The target is a DinB superfamily protein from the Bacillus cereus group.

Target sequence: MNFVIDKIDGLNIEFSKIVSMMNYARFTTIQAVEGLTIEELDYLYDDEANSIGMLLYHMVAIEIYYQIHTFKDREPTDTELEHWLPGVELGNLGRQKIKGNSIDYYINTLQEVRSKTIETFQSLLLPWNKV

Starting binder sequence: SSEELIREIEREAERQVERHGGNALLAAAALWVKFMEPIPPGTPEARALARIIRELAEEYRRSQ

Predicted starting complex, target first:
Amino acid sequence: MNFVIDKIDGLNIEFSKIVSMMNYARFTTIQAVEGLTIEELDYLYDDEANSIGMLLYHMVAIEIYYQIHTFKDREPTDTELEHWLPGVELGNLGRQKIKGNSIDYYINTLQEVRSKTIETFQSLLLPWNKV
Amino acid sequence: SSEELIREIEREAERQVERHGGNALLAAAALWVKFMEPIPPGTPEARALARIIRELAEEYRRSQ
């Protein structure tokens, strides 16, 4: 009897449920913003507002920060901060830097960062000496 | 407060380990789902979350 195989299948099922929760949250976000134009993504109702594009980039930036902090056990480098700090801080820096991007840019970037998170956990879950 | 949220994360980590039959890595993934987005990076609670997730992953690795 393949008790080891059955146990691995059970672990894959539990992991799949967690992945489904992550992907559903991402799907609802993407569905809410799908089809927005650059003008709509950049819209600021006043000079203190966060645009939709800023909030989408914020979601990417916080997940990147957690990937670095959690899986690499370090602070971001200066180059990484130059890329992601506008998303993390938002405010005037975010409004200045996060504009002119298409909805496809945000969707692709959101999906890429989530896929990396899932891949990292998945690789850690696999049995020792897997090749 | 930061201290209260950190304690909540610690309690949830214990619950998730129990829920997943002692599998610390599944617990780490569950914590990510629950806490990553609501906690701003650079806060004490965000650092605690990252540390706790990393400790759970290391515990799992050591058990393999």

Every structure and effect described here is computed rather than measured.

Problem: Say whether E37I/L49V/R54K/Y60W in the binder raises predicted binding.

Solution: It doesn't; it lowers it. Loop residue E37 loses its salt bridges to target R26 and R114. In helix 3, K54 lacks arginine's salt bridge to target D73 and hydrogen bond to the H69 backbone, W60 trades target L125 for L124, and V49 still touches Y66. The lost polar contacts may matter, but this step cannot separate the four substitutions. The starting design remains the parent sequence, the best so far, on which each step builds.

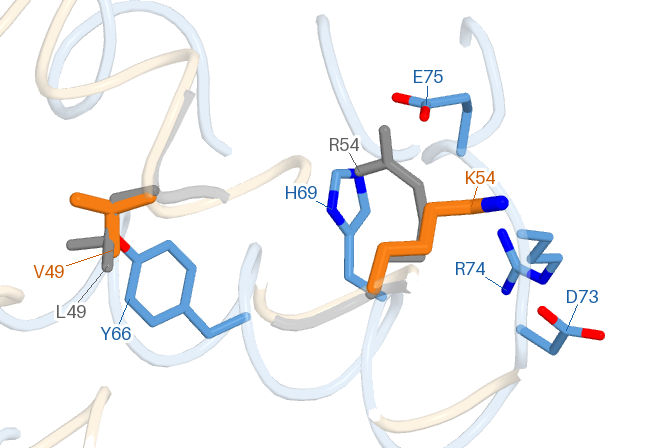
R54K and L49V near target Y66, H69 and D73, with the old binder laid onto the new pose; old side chains are gray, new ones orange and target residues blue. In every panel, a dashed line is a polar contact in that particular model; the text goes by what most predictions agree on, which may be fewer bonds.

Problem: In what direction, if any, would L25M move predicted binding?

Solution: No direction; it stays put. In helix 2, leucine rests against target L124 and L125. Methionine keeps both and adds F121, so this greasy patch seems to accept either side chain. L25 stays.

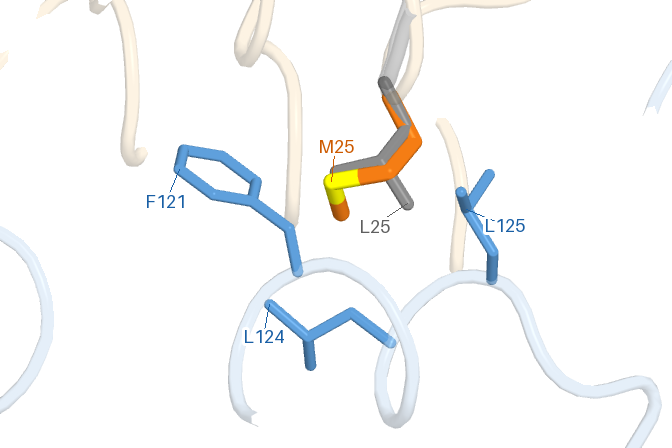
L25M beside target F121, L124 and L125.

Problem: Is the N23M/A28M/A29Y/R54N variant predicted to bind weaker than the parent sequence, or stronger?

Solution: Much weaker, most likely, and it is dropped. Binder N23 and A28 only graze the target, but A29 fits against target I18 and F121, and R54 pairs with D73. The variant cannot be placed reliably, so its contacts are unknown. Crowding by tyrosine and loss of the arginine are plausible causes.

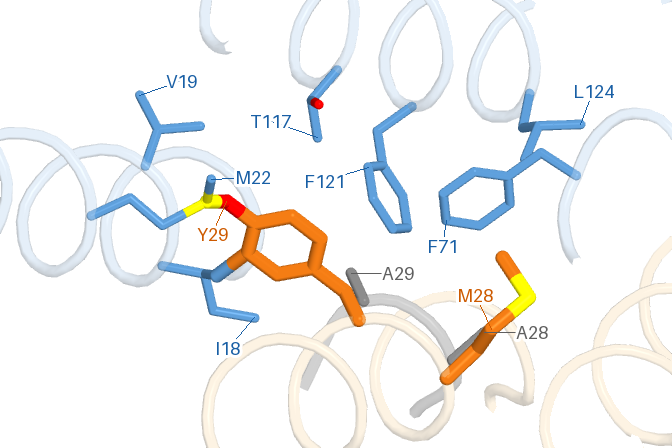
A29Y and A28M with target I18, M22 and F121.

Problem: Claim: the R47E variant is predicted to be a better binder than the parent sequence. Agree or disagree?

Solution: Disagree; it is predicted to be about equal. In helix 3, R47 only brushes target E75, and glutamate makes no lasting contact. Tolerance of a charge reversal suggests that this position contributes little. R47 stays.

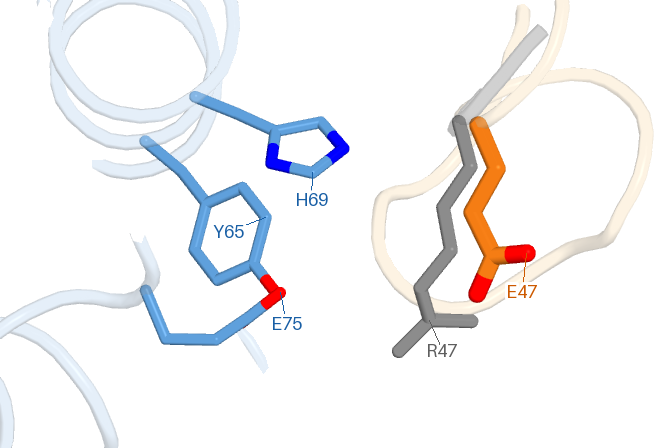
R47E near target Y65, H69 and E75.

Problem: Choose one label for the predicted effect of W32F: beneficial, detrimental, or neutral.

Solution: Detrimental, and strongly so. From helix 2, W32 reaches target M22, E63, Y66, Q67, T70, F71, T117 and F121. Phenylalanine keeps only Y66, T117 and F121, and binder E37 loses its salt bridge to target R26. A single ring is probably too small to fill this pocket. W32 stays.

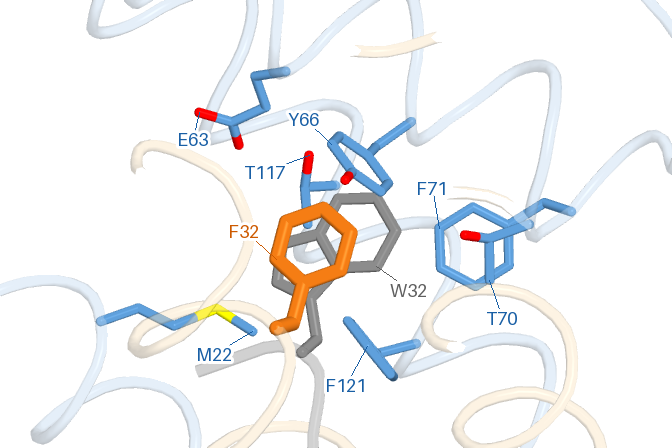
W32F among target M22, Y66, T70, F71, T117 and F121.

Problem: Say whether N23S/V33A/M36F/R54K raises predicted binding.

Solution: It doesn't; it lowers it sharply. Binder S23 makes no lasting contact, A33 keeps target M22 but loses M21, and F36 touches the same residues as methionine. K54 holds the salt bridge to target D73 but not the hydrogen bond to H69. The backbone of binder I39 also loses its hydrogen bond to target Y66. The rigid F36 ring may disturb the loop, though no substitution is isolated. None is kept.

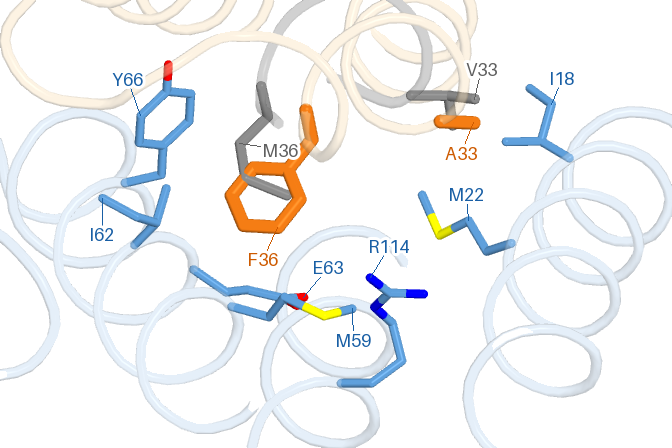
M36F and V33A near target M22, I62, E63 and Y66.

Problem: In what direction, if any, would A29V move predicted binding?

Solution: Upward. In helix 2, alanine touches target I18 and F121, and valine reaches F15 as well, probably filling a small hydrophobic gap. The gain comes even though binder E37 loses both salt bridges in this model, which suggests that they are not essential. A29V joins the parent sequence.

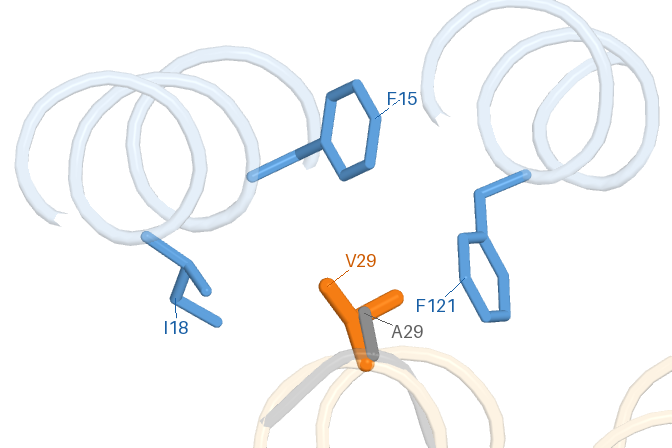
A29V with target F15, I18 and F121.

Problem: Is the H20F variant expected to bind weaker than the parent sequence, or stronger?

Solution: Probably neither; roughly equal. From helix 1, both histidine and phenylalanine merely skim target E14 and I18. Extra hydrophobicity presumably earns little where it is hardly buried. H20 stays.

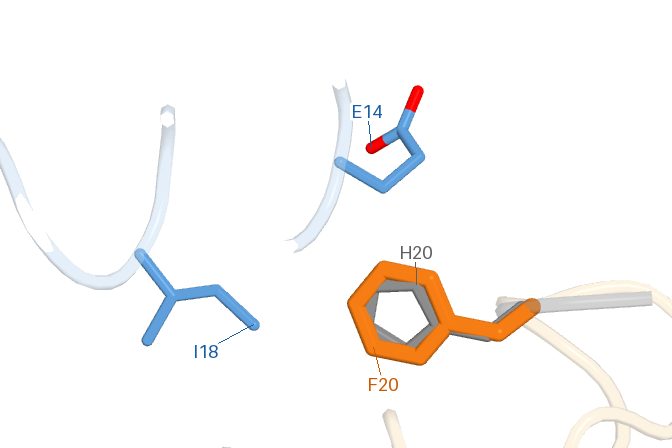
H20F near target E14 and I18.

Problem: Claim: the P41L variant is expected to be a better binder than the parent sequence. Agree or disagree?

Solution: Disagree; it is predicted to bind far worse. Loop residue P41 lies against target I62, Y65 and V88. Leucine keeps these and adds Y66, but the backbone hydrogen bond from binder I39 to Y66 disappears. Proline's rigid ring may hold the loop in shape, which an extra contact cannot replace. P41 stays.

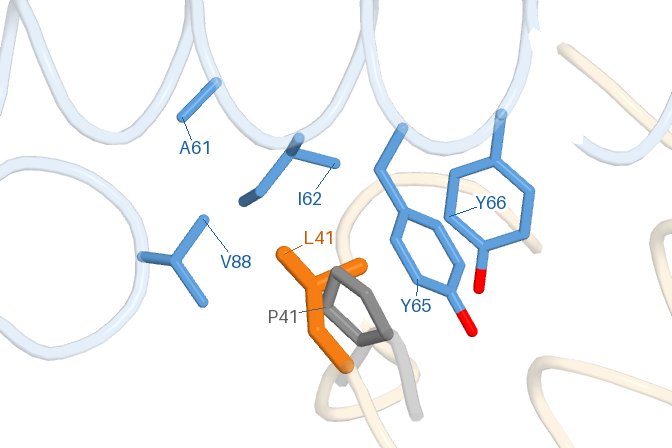
P41L among target I62, Y65, Y66 and V88.

Problem: Choose one label for the predicted effect of R54L: beneficial, detrimental, or neutral.

Solution: Detrimental, by a wide margin. Leucine still lies against target T70 and D73, but it can form neither arginine's salt bridge to D73 nor its hydrogen bond to the H69 backbone. This single substitution points to the polar tip as the valuable part. R54 stays.

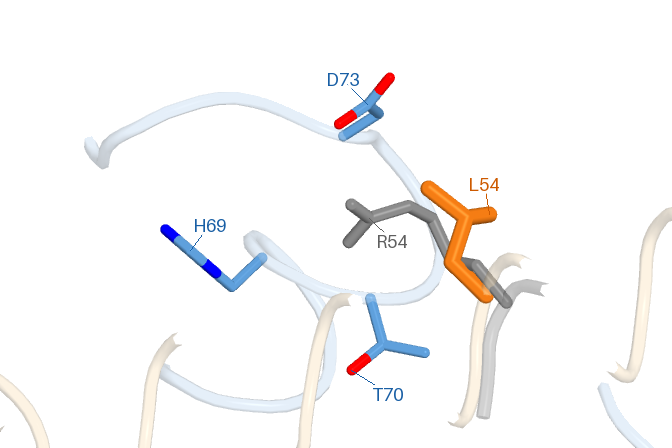
R54L beside target H69, T70 and D73.

Problem: Say whether R54F raises predicted binding.

Solution: It doesn't; it lowers it greatly. Phenylalanine also touches target T70 and D73 while giving up both polar interactions. As with leucine, binder I53 loses contact with target F121. Aromatic bulk is apparently no substitute for charge and hydrogen bonding here, and R54 stays.

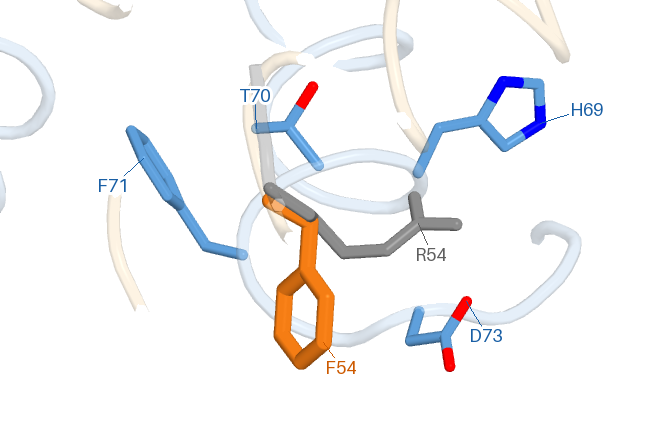
R54F with target H69, T70, F71 and D73.

Problem: In what direction, if any, would A50S move predicted binding?

Solution: Upward. In helix 3, alanine sits against target H69 and T70. Serine preserves both contacts and adds a hydrogen bond to T70, so the likely benefit is a satisfied hydroxyl at little cost in space. A50S is carried forward.

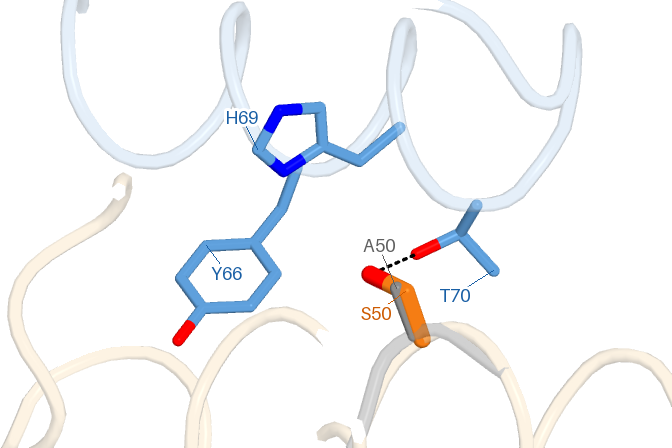
A50S near target Y66, H69 and T70.

Problem: Is the L49H variant predicted to bind weaker than the parent sequence, or stronger?

Solution: Far weaker, most likely. Both side chains meet target Y66 from helix 3, so the contacts don't explain the result. The more polar histidine may simply be a poorer cover for the tyrosine ring. L49 stays.

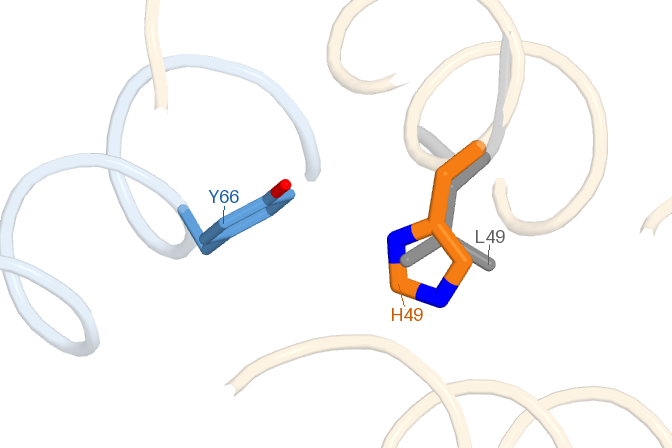
L49H beside target Y66.

Problem: Claim: the A24P/V29A/S50A/R61E variant is predicted to be a better binder than the parent sequence. Agree or disagree?

Solution: Disagree; it is expected to bind much worse. Returning to alanine removes binder V29's contact with target F15 and S50's hydrogen bond to T70. P24 makes no lasting contact, while E61 newly touches target L124. Undoing two earlier gains probably accounts for much of the loss, though the other substitutions may contribute. The parent sequence stands.

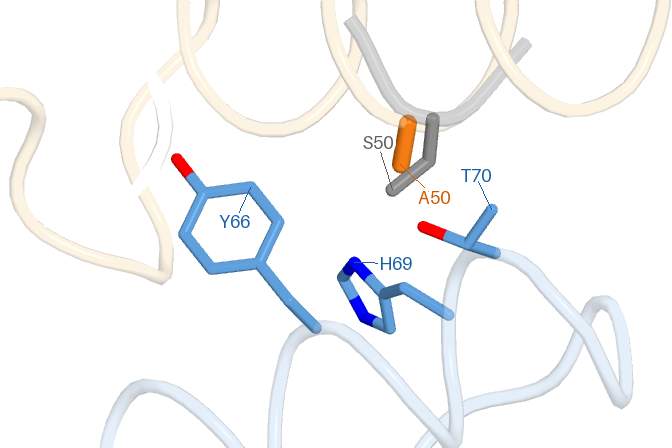
S50A with target Y66, H69 and T70.

Problem: Choose one label for the predicted effect of F35Y/E37Y/A46G/A57I: beneficial, detrimental, or neutral.

Solution: Beneficial. In the current parent sequence, E37 again forms a salt bridge to target R26. Y37 instead hydrogen-bonds to R26 and the M59 backbone, and lays its ring against M59 and I62. Binder I57 presses on target L124, which alanine only grazed. Y35, like F35, has no lasting contact, and G46 largely withdraws from target Y66. Positions 37 and 57 are plausible sources of the gain, but neither is tested alone. All four substitutions are kept.

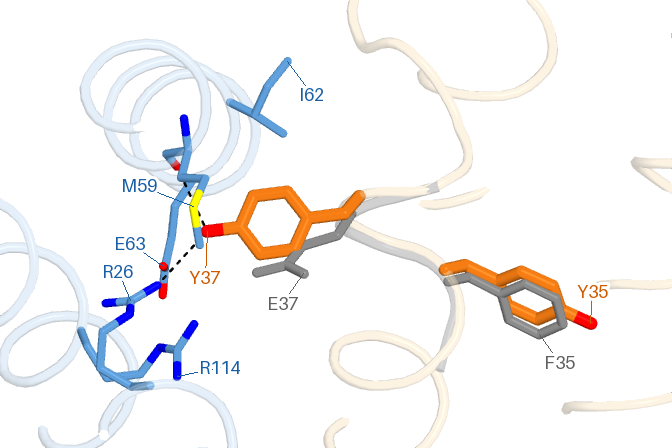
E37Y and F35Y near target R26, M59, I62 and R114.

Problem: Say whether W32Q/I39V/S50N/R54T raises predicted binding.

Solution: It doesn't; it lowers it severely. This step replaces the pocket-filling W32 and three binder residues that hydrogen-bond to the target: I39, S50 and R54. No trustworthy arrangement emerges, so new contacts cannot be read. Earlier single substitutions make positions 32 and 54 the leading suspects. The variant is discarded.

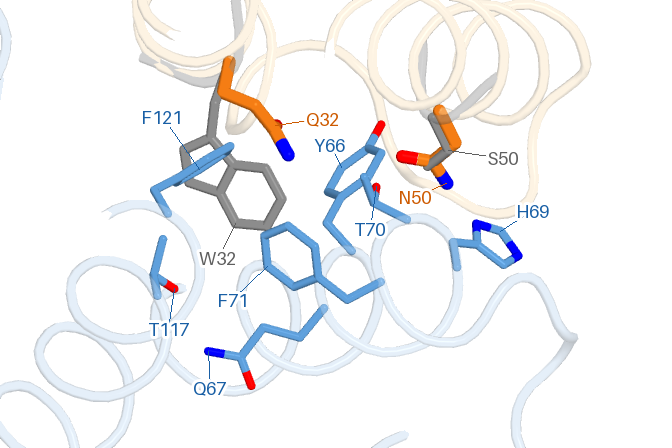
W32Q and S50N near target Y66, H69, T70 and F121, with the variant laid onto the earlier design's pose.

The best design carries A29V/F35Y/E37Y/A46G/A50S/A57I. It has a confidently modelled interface and is predicted to bind far better than the start.

Final binder sequence: SSEELIREIEREAERQVERHGGNALLAAVALWVKYMYPIPPGTPEGRALSRIIRELIEEYRRSQ

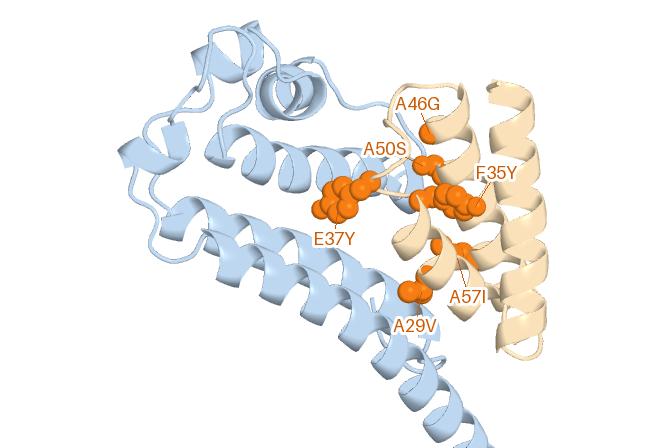
The whole final complex, with the target pale blue, the binder pale orange and side chains that differ from the start as orange spheres.

Against this target, the predictions favor a hydrophobic face on binder helix 2: tryptophan at 32 in the pocket lined by target Y66, F71 and F121, valine at 29 against F15 and I18, and leucine or methionine at 25. In the loop they favor proline at 41, with the I39 backbone bonded to target Y66. Along helix 3 they favor leucine at 49 over target Y66, serine at 50 bonded to T70, and arginine at 54 engaging D73 and the H69 backbone. Tyrosine at 37 and isoleucine at 57 are supported only as part of a group.

The predictions argue against shrinking binder W32, putting leucine at 41 or histidine at 49, and making position 54 hydrophobic. The substitutions tried at binder positions 20 and 47, on the edge of the interface, offer no expected gain.